The target was a PTS EIIA type-2 domain-containing protein from Bacillota.

Target sequence (residues cited without a prefix): MNLRELLNESCISLDLLLDSKEAVFRTLSQDLNRAGIVEDPDRFRKAVEYRETLSETGLEEGIAIPHGIDATVSKAAIAYVRLAVPIEWESLDGKPVRHVFLLAIPENGDKVHIRMLSELAMHLIRKETRDALNCIKTKEELYGIL

Starting antibody Fv (heavy chain H:, light chain L:, each numbered sequentially): VH: QVQLQESGPGLVKPSETLSLTCTVSGGSISGRRVYWGWIRQPPGKGLEWIGSIRYTGRTNYNPSLKSRVTISVDTSKNQFSLKMNSMTAADTAVYYCARDSEYQSSFRYLLEGPQFKYWGQGTLVTVSS VL: QSALTQPPSVSGAPGQRVAISCTGSSANGLEVIFVHWYQQLPRTAPKLLIYGNDKRPSGVPDRFSGSQSGTSASLVITGLQPEDEADYFCQSFDILFGITVFGTGTKVTVL

A model of the two together, with the target as the first chain:
Amino acid sequence: MNLRELLNESCISLDLLLDSKEAVFRTLSQDLNRAGIVEDPDRFRKAVEYRETLSETGLEEGIAIPHGIDATVSKAAIAYVRLAVPIEWESLDGKPVRHVFLLAIPENGDKVHIRMLSELAMHLIRKETRDALNCIKTKEELYGIL
Amino acid sequence: QVQLQESGPGLVKPSETLSLTCTVSGGSISGRRVYWGWIRQPPGKGLEWIGSIRYTGRTNYNPSLKSRVTISVDTSKNQFSLKMNSMTAADTAVYYCARDSEYQSSFRYLLEGPQFKYWGQGTLVTVSS
Amino acid sequence: QSALTQPPSVSGAPGQRVAISCTGSSANGLEVIFVHWYQQLPRTAPKLLIYGNDKRPSGVPDRFSGSQSGTSASLVITGLQPEDEADYFCQSFDILFGITVFGTGTKVTVL
């Protein structure tokens, strides 16, 4: 799977000031809606909130990878924000989150999209990848990191 | 050295509720990036994961058992527990509590899931009238 | 229900090599990305034998090795010893739903 193909430039935001998980989920779901990926952004946001109850998505060193599976998602996609000020996310290492990768996953009987989450996590486990995210200045640079 | 000990009744009547407790010693149940699990094994058969819990109370259950299983944690007593409703003869098994290894990376914790390094001795639960 | 399929039994003479497969079902969406292996001697709790596909905990001999490719994982025992006669279980994890799945189990017999 090529993670770059899951990105949409209109769903990438750098140094955005948001003050809560709820604001992040709302903003990124709206980005996905404007890109034509998610038909009902409020329904998708609720699917993301449900998945938050199943697993920890705030991992470490400022990274979170929330995700939602729902029928309102037309194709697999990643929405990204780097936050201007890190926010509380109940991360596994106790640190606030600055980088959010929101995964939108179509609802169907085929679970092949599980690799999307795994491949993203295996990419982000590398320190050089995380360090690069802190230093990018353009949306185009994100494509080169993934 | 972390040690786990199951406690509870060895005999349960059909339709009643099984209640087991796992007492943890030699380590704290309050660790981040640690899964605490219940696994059972019917006599002569394989292992069946029942569910896992984290110290925060977040749980995941085997979908085939979810409707009748509750796992809970009591951090003040350093214990976690299993309740299973509506027991039948098919639920006769050895019940184990278990703990995964400590992960040094949250990404490994997410990717690999529980690697159950520490197990209790197991307790046989027989369902019989 | 997700399942990990293992052969019911394998056998070998002392000193020989045996391999145990662990295969997930793509129809159930179970990914075989990271697999753990357990050894269970009669009437004992399982013992973690291999974790993260190919890593051995302290105290596990290097004649035990693991690998993963595609939708399948493998445990290999070289230099088979009489004490290796046991049941072996693989385990995988559905990271999307937080579900743990054990394999069907393989009895290793030393001839």

All structures and binding effects came from computed predictions, so they are plausible estimates rather than measurements.

## Candidate 1

H:S105M + H:S106N + H:F107W, all in CDR-H3, were predicted to leave binding about unchanged. H:Met105 only grazed target Glu60, while H:Asn106 kept the serine's hydrogen bonds to Glu60 but lost Leu59. H:Trp107 left the largely hydrophobic patch around Leu59, Ile63 and Leu124 to rest against Met122 and Ile125. New contacts elsewhere may have compensated. The starting sequence remained the working design.

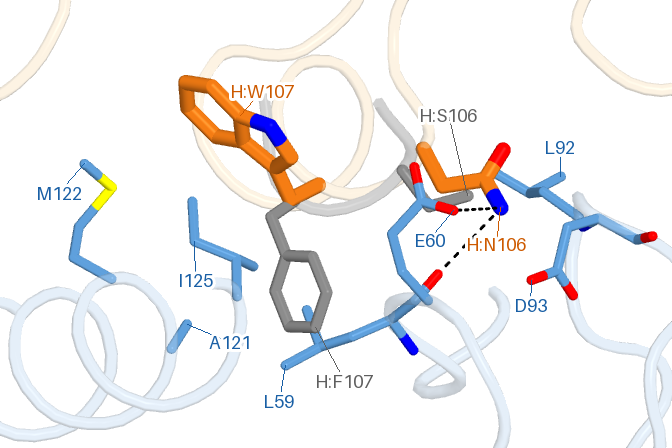
H:F107W and H:S106N (old side chains gray, new orange) are shown with target Leu59, Glu60, Met122 and Ile125 (blue). Here and below, any dashes link polar atoms that lie close in one sampled model; the description keeps to bonds found in a majority of the models.

## Candidate 2

The CDR-L3 mutations L:L96V + L:F97S were predicted to diminish binding and were dropped. L:Leu96 had lain against Ile69 and Ile114, and L:Phe97 against Arg51 and Ile69. The valine found Arg51, His67 and His113 instead, and the serine hardly reached Leu54. Uncovering hydrophobic Ile69 was a likely cost.

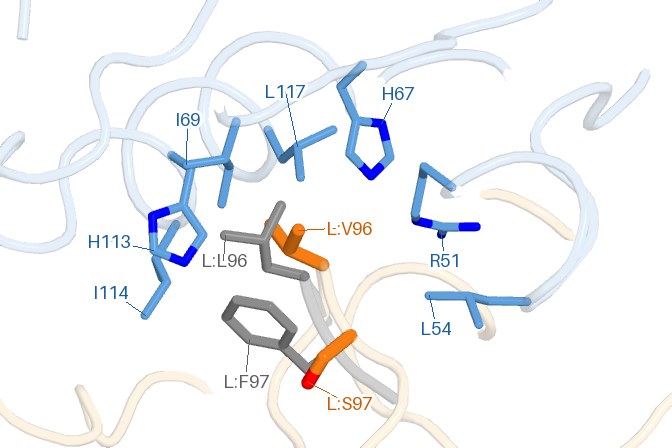
L:L96V and L:F97S are shown with target Arg51, Leu54, His67, Ile69 and Ile114.

## Candidate 3

H:S105R + H:R108I, in CDR-H3, were predicted to diminish binding sharply and were discarded. H:Arg105 made no lasting contact where serine had brushed Glu60 and Ile125, and H:Ile108 met Ile125's helical neighbor Ala121 in place of Ile125. The binder shifted, losing CDR-H2 contacts with Thr53, Leu54 and Glu56, which may explain the size of the effect.

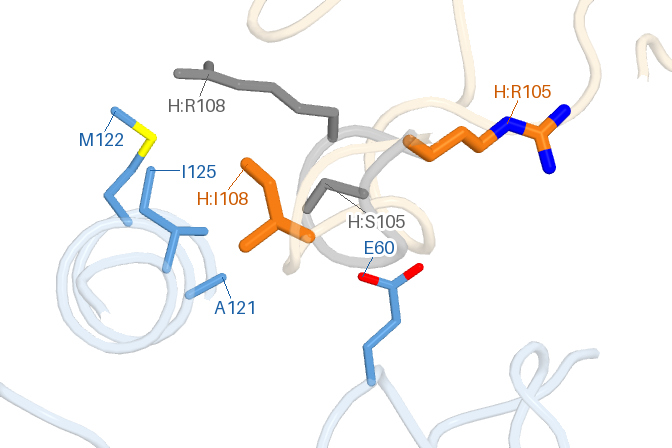
H:R108I and H:S105R appear with target Glu60, Ala121, Met122 and Ile125.

## Candidate 4

H:R108L + H:L110F + L:I33L, spanning CDR-H3 and CDR-L1, were predicted to boost binding and gave the new working design. Where H:Leu110 had reached only Leu59, the larger ring also met Ile65, His67, Leu117 and Ala121. H:Leu108 retained Ile125 without arginine's charge, and L:Leu33 traded a glancing touch on Ser118 for contact with Ile114. Fuller coverage of nonpolar surface probably outweighed H:Tyr109's lost hydrogen bond to Glu56, though no mutation was tested alone.

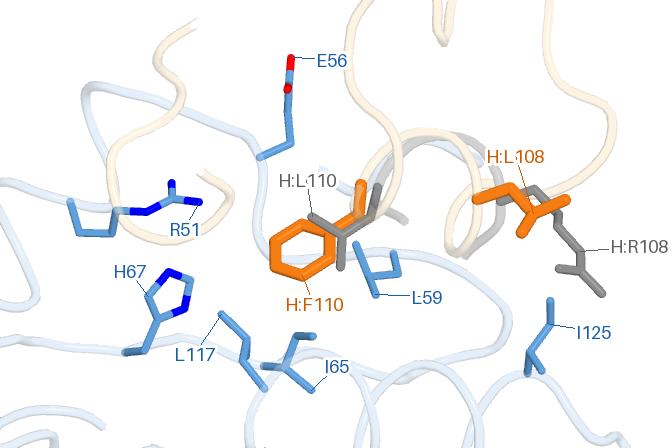
H:L110F and H:R108L are shown with target Leu59, Ile65, His67, Leu117 and Ile125.

## Candidate 5

Predicted binding diminished with H:F107M + L:G29V + L:F97D (CDR-H3, CDR-L1 and CDR-L3), which were not kept. H:Met107 retained only Ala121 and Ile125 from phenylalanine's broad footprint. L:Asp97 exchanged Leu54 and Ile69 for a salt bridge to Lys111, L:Val29 stayed peripheral, and H:Arg33 lost its bridge to Glu60. The new charge pair apparently did not repay these losses.

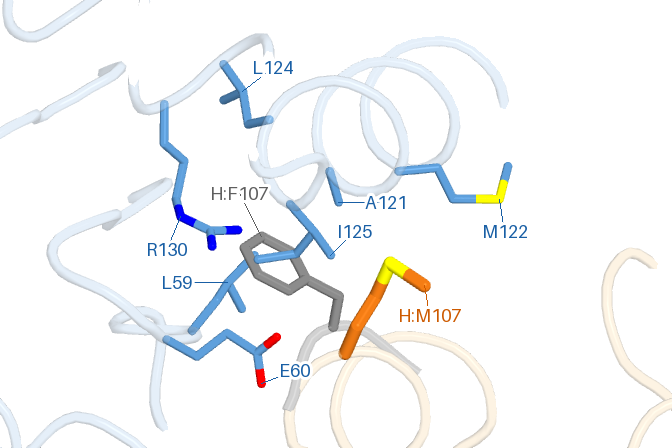
H:F107M appears with target Leu59, Glu60, Ala121, Leu124 and Ile125.

## Candidate 6

H:F107W + H:F110K + L:F34Y, in CDR-H3 and CDR-L1, greatly diminished predicted binding and were rejected. Tryptophan preserved most of H:Phe107's contacts, and L:Tyr34, like its predecessor, stayed off the target. H:Lys110 kept Leu59 and hydrogen-bonded to the Glu56 backbone but gave up Ile65, His67, Leu117 and Ala121. H:Ser106 also lost hydrogen bonds to Leu59 and Glu60, suggesting a wider disturbance of the loop.

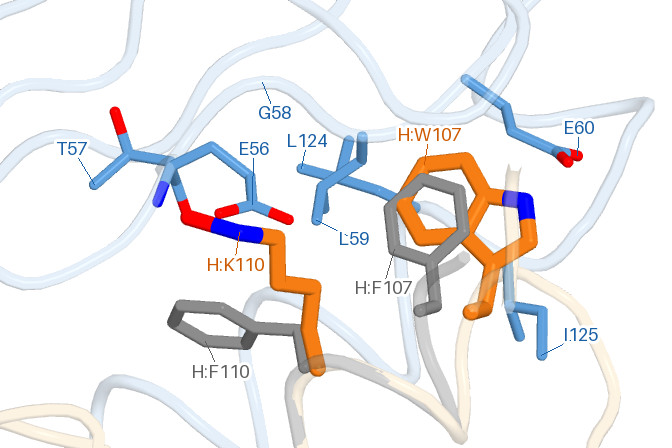
H:F107W and H:F110K are shown with target Glu56, Leu59, Glu60, Leu124 and Ile125.

## Candidate 7

H:R58S + L:L33I, in CDR-H2 and CDR-L1, made little predicted difference to binding, so the working design stood. H:Ser58 replaced salt bridges to Glu56 and Glu90 with a hydrogen bond to Glu56, and the restored L:Ile33 let go of Ile114. Those contacts thus seemed dispensable, although a new hydrogen bond from H:Lys66 to the Thr53 backbone may have masked a cost.

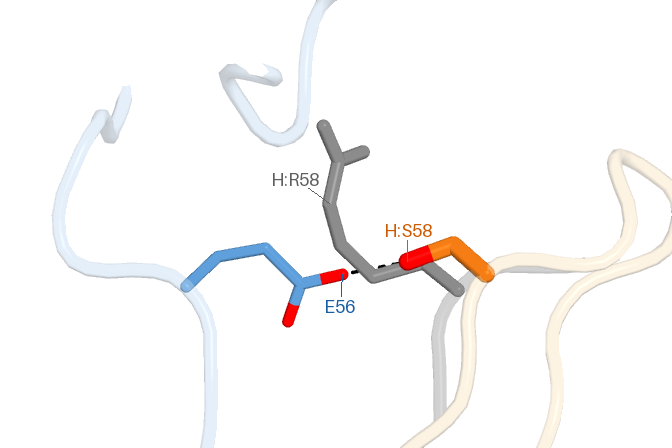
H:R58S is shown with target Glu56, with the old binder superimposed on the new pose.

## Candidate 8

H:S106A + L:D54N, in CDR-H3 and CDR-L2, boosted predicted binding and were carried forward. H:Ala106 lost serine's side-chain hydrogen bonds but still nestled against Leu59, Glu60 and Leu92, its backbone bonded to Glu60. H:Tyr35 gained contact with Leu92. A methyl group may suit this leucine-flanked spot better than a hydroxyl. Neither L:Asp54 nor L:Asn54 engaged the target, but removing that charge could also have contributed.

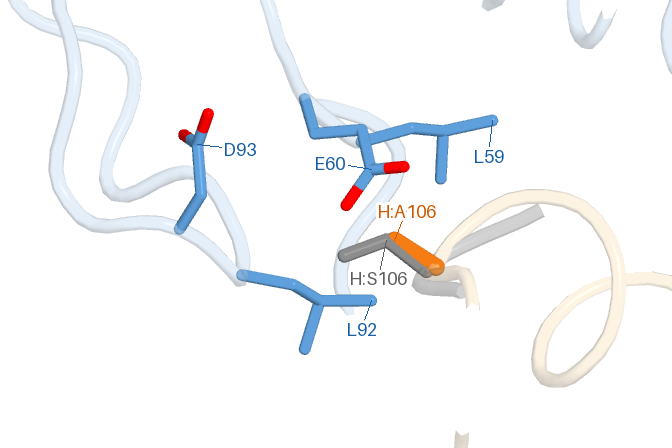
H:S106A appears with target Leu59, Glu60, Leu92 and Asp93.

## Candidate 9

With H:F110R + L:F34R, in CDR-H3 and CDR-L1, binding was predicted to hold steady, and neither mutation was adopted. H:Arg110 kept Leu59 and hydrogen-bonded to His67, but lost Ile65, Leu117 and Ala121 and approached the like-charged Arg51. L:Arg34 made no stable contact. The contacts did not fully explain this tolerance, but a ring at H:110 was evidently not essential.

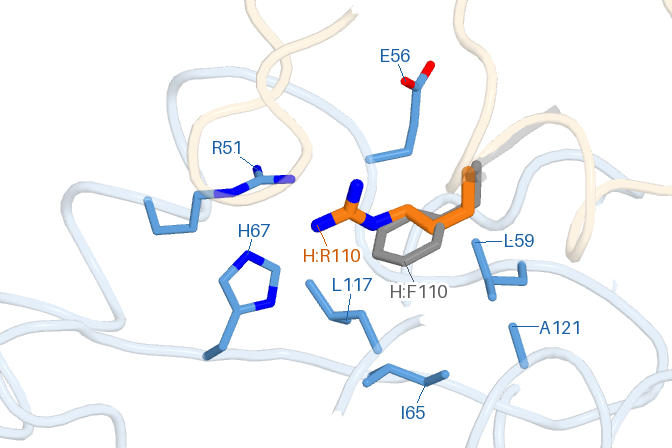
H:F110R is shown with target Arg51, Leu59, Ile65, His67 and Leu117.

## Candidate 10

H:R54N + H:F107L, in CDR-H2 and CDR-H3, were expected to diminish binding and were set aside. H:Arg54 had formed a salt bridge with Glu56 and leaned on Leu92, whereas the shorter, neutral asparagine did neither. H:Leu107 covered much of phenylalanine's patch but missed Ile63 and Arg130. Either loss could have been responsible.

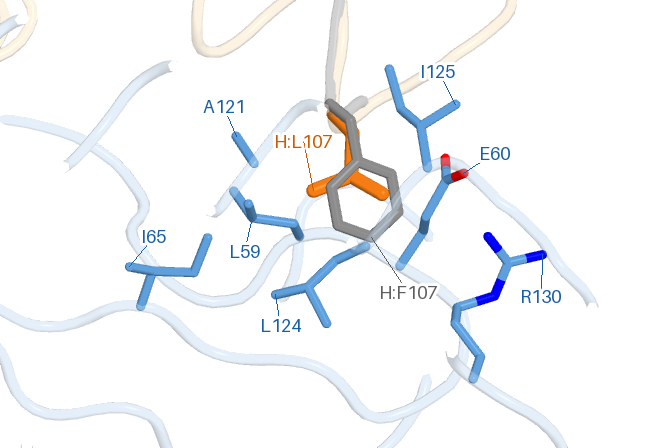
H:F107L appears with target Leu59, Ala121, Leu124, Ile125 and Arg130.

## Candidate 11

No clear change in binding was predicted for H:R58L + H:F107Y, in CDR-H2 and CDR-H3, and the working design was retained. H:Leu58 gave up the salt bridges to Glu56 and Glu90 and lay along Thr53 to Glu56. H:Tyr107 kept all of phenylalanine's partners except Ala121 and hydrogen-bonded to the Glu60 backbone, suggesting that the patch accepts a similarly shaped ring.

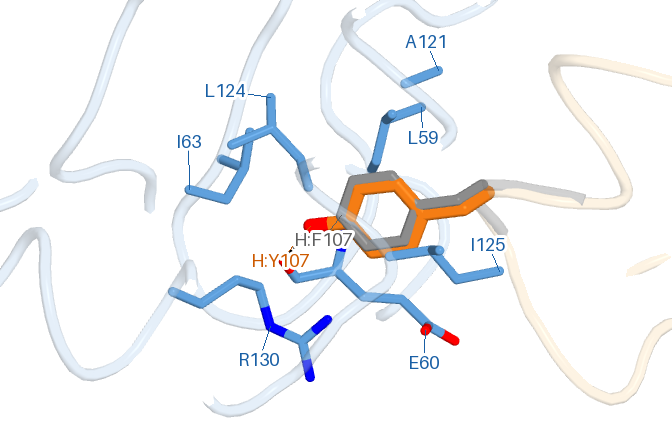
H:F107Y is shown with target Leu59, Glu60, Ile63, Leu124 and Ile125.

## Candidate 12

H:R33A + H:T59A + L:G98A (CDR-H1, CDR-H2 and CDR-L3) left predicted binding much the same and were not taken up. H:Ala33 lost the salt bridge to Glu60, which apparently contributed little. H:Ala59 and L:Ala98, like the residues they replaced, only skimmed the stretch from Arg51 to Ser55.

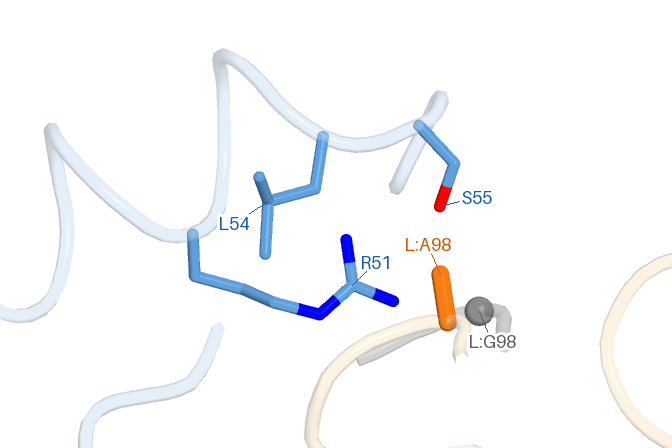
L:G98A appears with target Arg51, Leu54 and Ser55.

## Candidate 13

H:L108V + L:G29Q, in CDR-H3 and CDR-L1, were predicted neither to boost nor to diminish binding, leaving the working design in place. The shorter H:Val108 loosened leucine's contact with Ile125. L:Gln29 brushed Lys111 and Ile114, little more than glycine had done. Both positions seemed to lie at the rim of the interface.

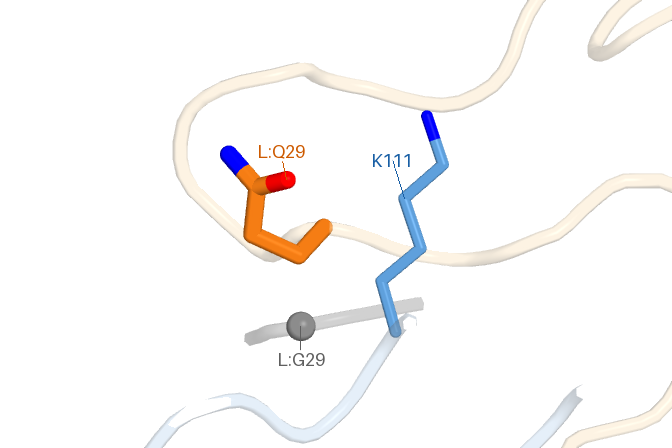
L:G29Q is shown with target Lys111.

## Candidate 14

Modelled binding stayed about level with H:R33A + L:V32I + L:F93Y (CDR-H1, CDR-L1 and CDR-L3), which were not retained. Removing H:Arg33's bridge to Glu60 again had no evident cost. L:Val32 and L:Phe93 had made no consistent contact, and of their replacements only the tyrosine came near the target, at Ser55.

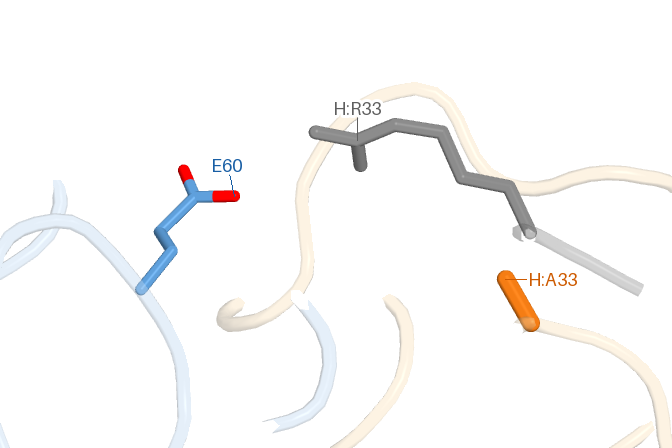
H:R33A appears with target Glu60.

## Candidate 15

H:F107R + L:I95D + L:L96F, in CDR-H3 and CDR-L3, were predicted to diminish binding severely and were discarded. H:Arg107 abandoned phenylalanine's entire patch, and the binder moved. L:Asp95 left Ile114, Leu117 and Ser118 for a salt bridge to Arg51 and a hydrogen bond to His67. L:Phe96 kept Ile69 and Ile114 and reached Ile105, but lost its backbone hydrogen bonds. Placing charges where nonpolar side chains had met nonpolar surface was the likeliest cause.

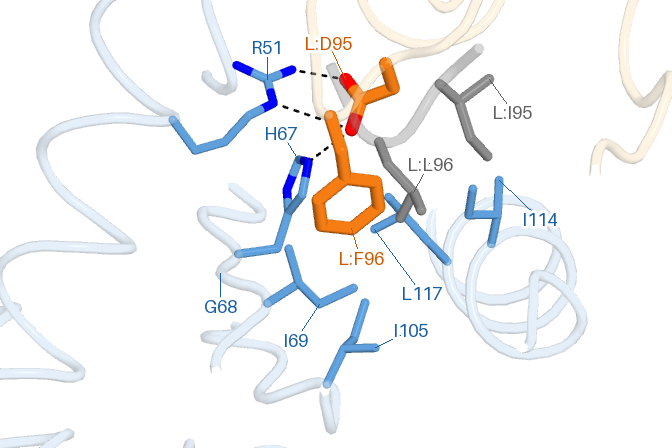
L:L96F and L:I95D are shown with target Arg51, His67, Ile69, Ile105 and Ile114.

## Final design and target preferences

The best design was candidate 8, carrying H:S106A + H:R108L + H:L110F + L:I33L + L:D54N. Together these mutations were predicted to boost binding greatly over the start.

Final sequence: VH: QVQLQESGPGLVKPSETLSLTCTVSGGSISGRRVYWGWIRQPPGKGLEWIGSIRYTGRTNYNPSLKSRVTISVDTSKNQFSLKMNSMTAADTAVYYCARDSEYQSAFLYFLEGPQFKYWGQGTLVTVSS VL: QSALTQPPSVSGAPGQRVAISCTGSSANGLEVLFVHWYQQLPRTAPKLLIYGNNKRPSGVPDRFSGSQSGTSASLVITGLQPEDEADYFCQSFDILFGITVFGTGTKVTVL

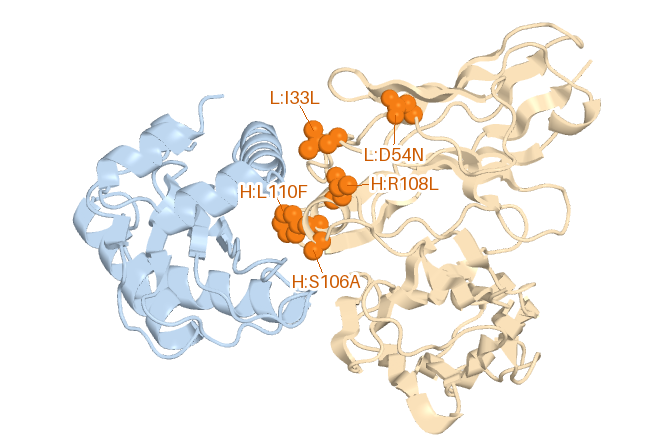
The final complex is shown with the target pale blue, the binder pale orange and the mutated side chains as orange spheres.

The predictions favored a largely nonpolar CDR-H3 covering target Leu59, Ile63, Ile65 and the helical face from Leu117 to Ile125. H:107 was best served by phenylalanine or tyrosine. Tryptophan gave mixed results, and methionine, leucine and arginine appeared only in poorer candidates, always alongside other mutations. The preferred loop also had a small alanine at H:106, leucines at H:108 and H:111 (the latter never varied), and phenylalanine at H:110, although valine at H:108 and arginine at H:110 were tolerated.

In CDR-L3, the predictions favored hydrophobic L:Ile95, L:Leu96 and L:Phe97 over Leu54, Ile69, Ile114 and Leu117. Among the salt bridges, that from H:Arg54 to Glu56 looked worth preserving, whereas those from H:Arg33 and H:Arg58 were replaceable. The combinations to avoid were those that shrank or charged the CDR-L3 residues, removed the ring at H:107, paired H:Lys110 with H:Trp107, or paired H:Arg105 with H:Ile108.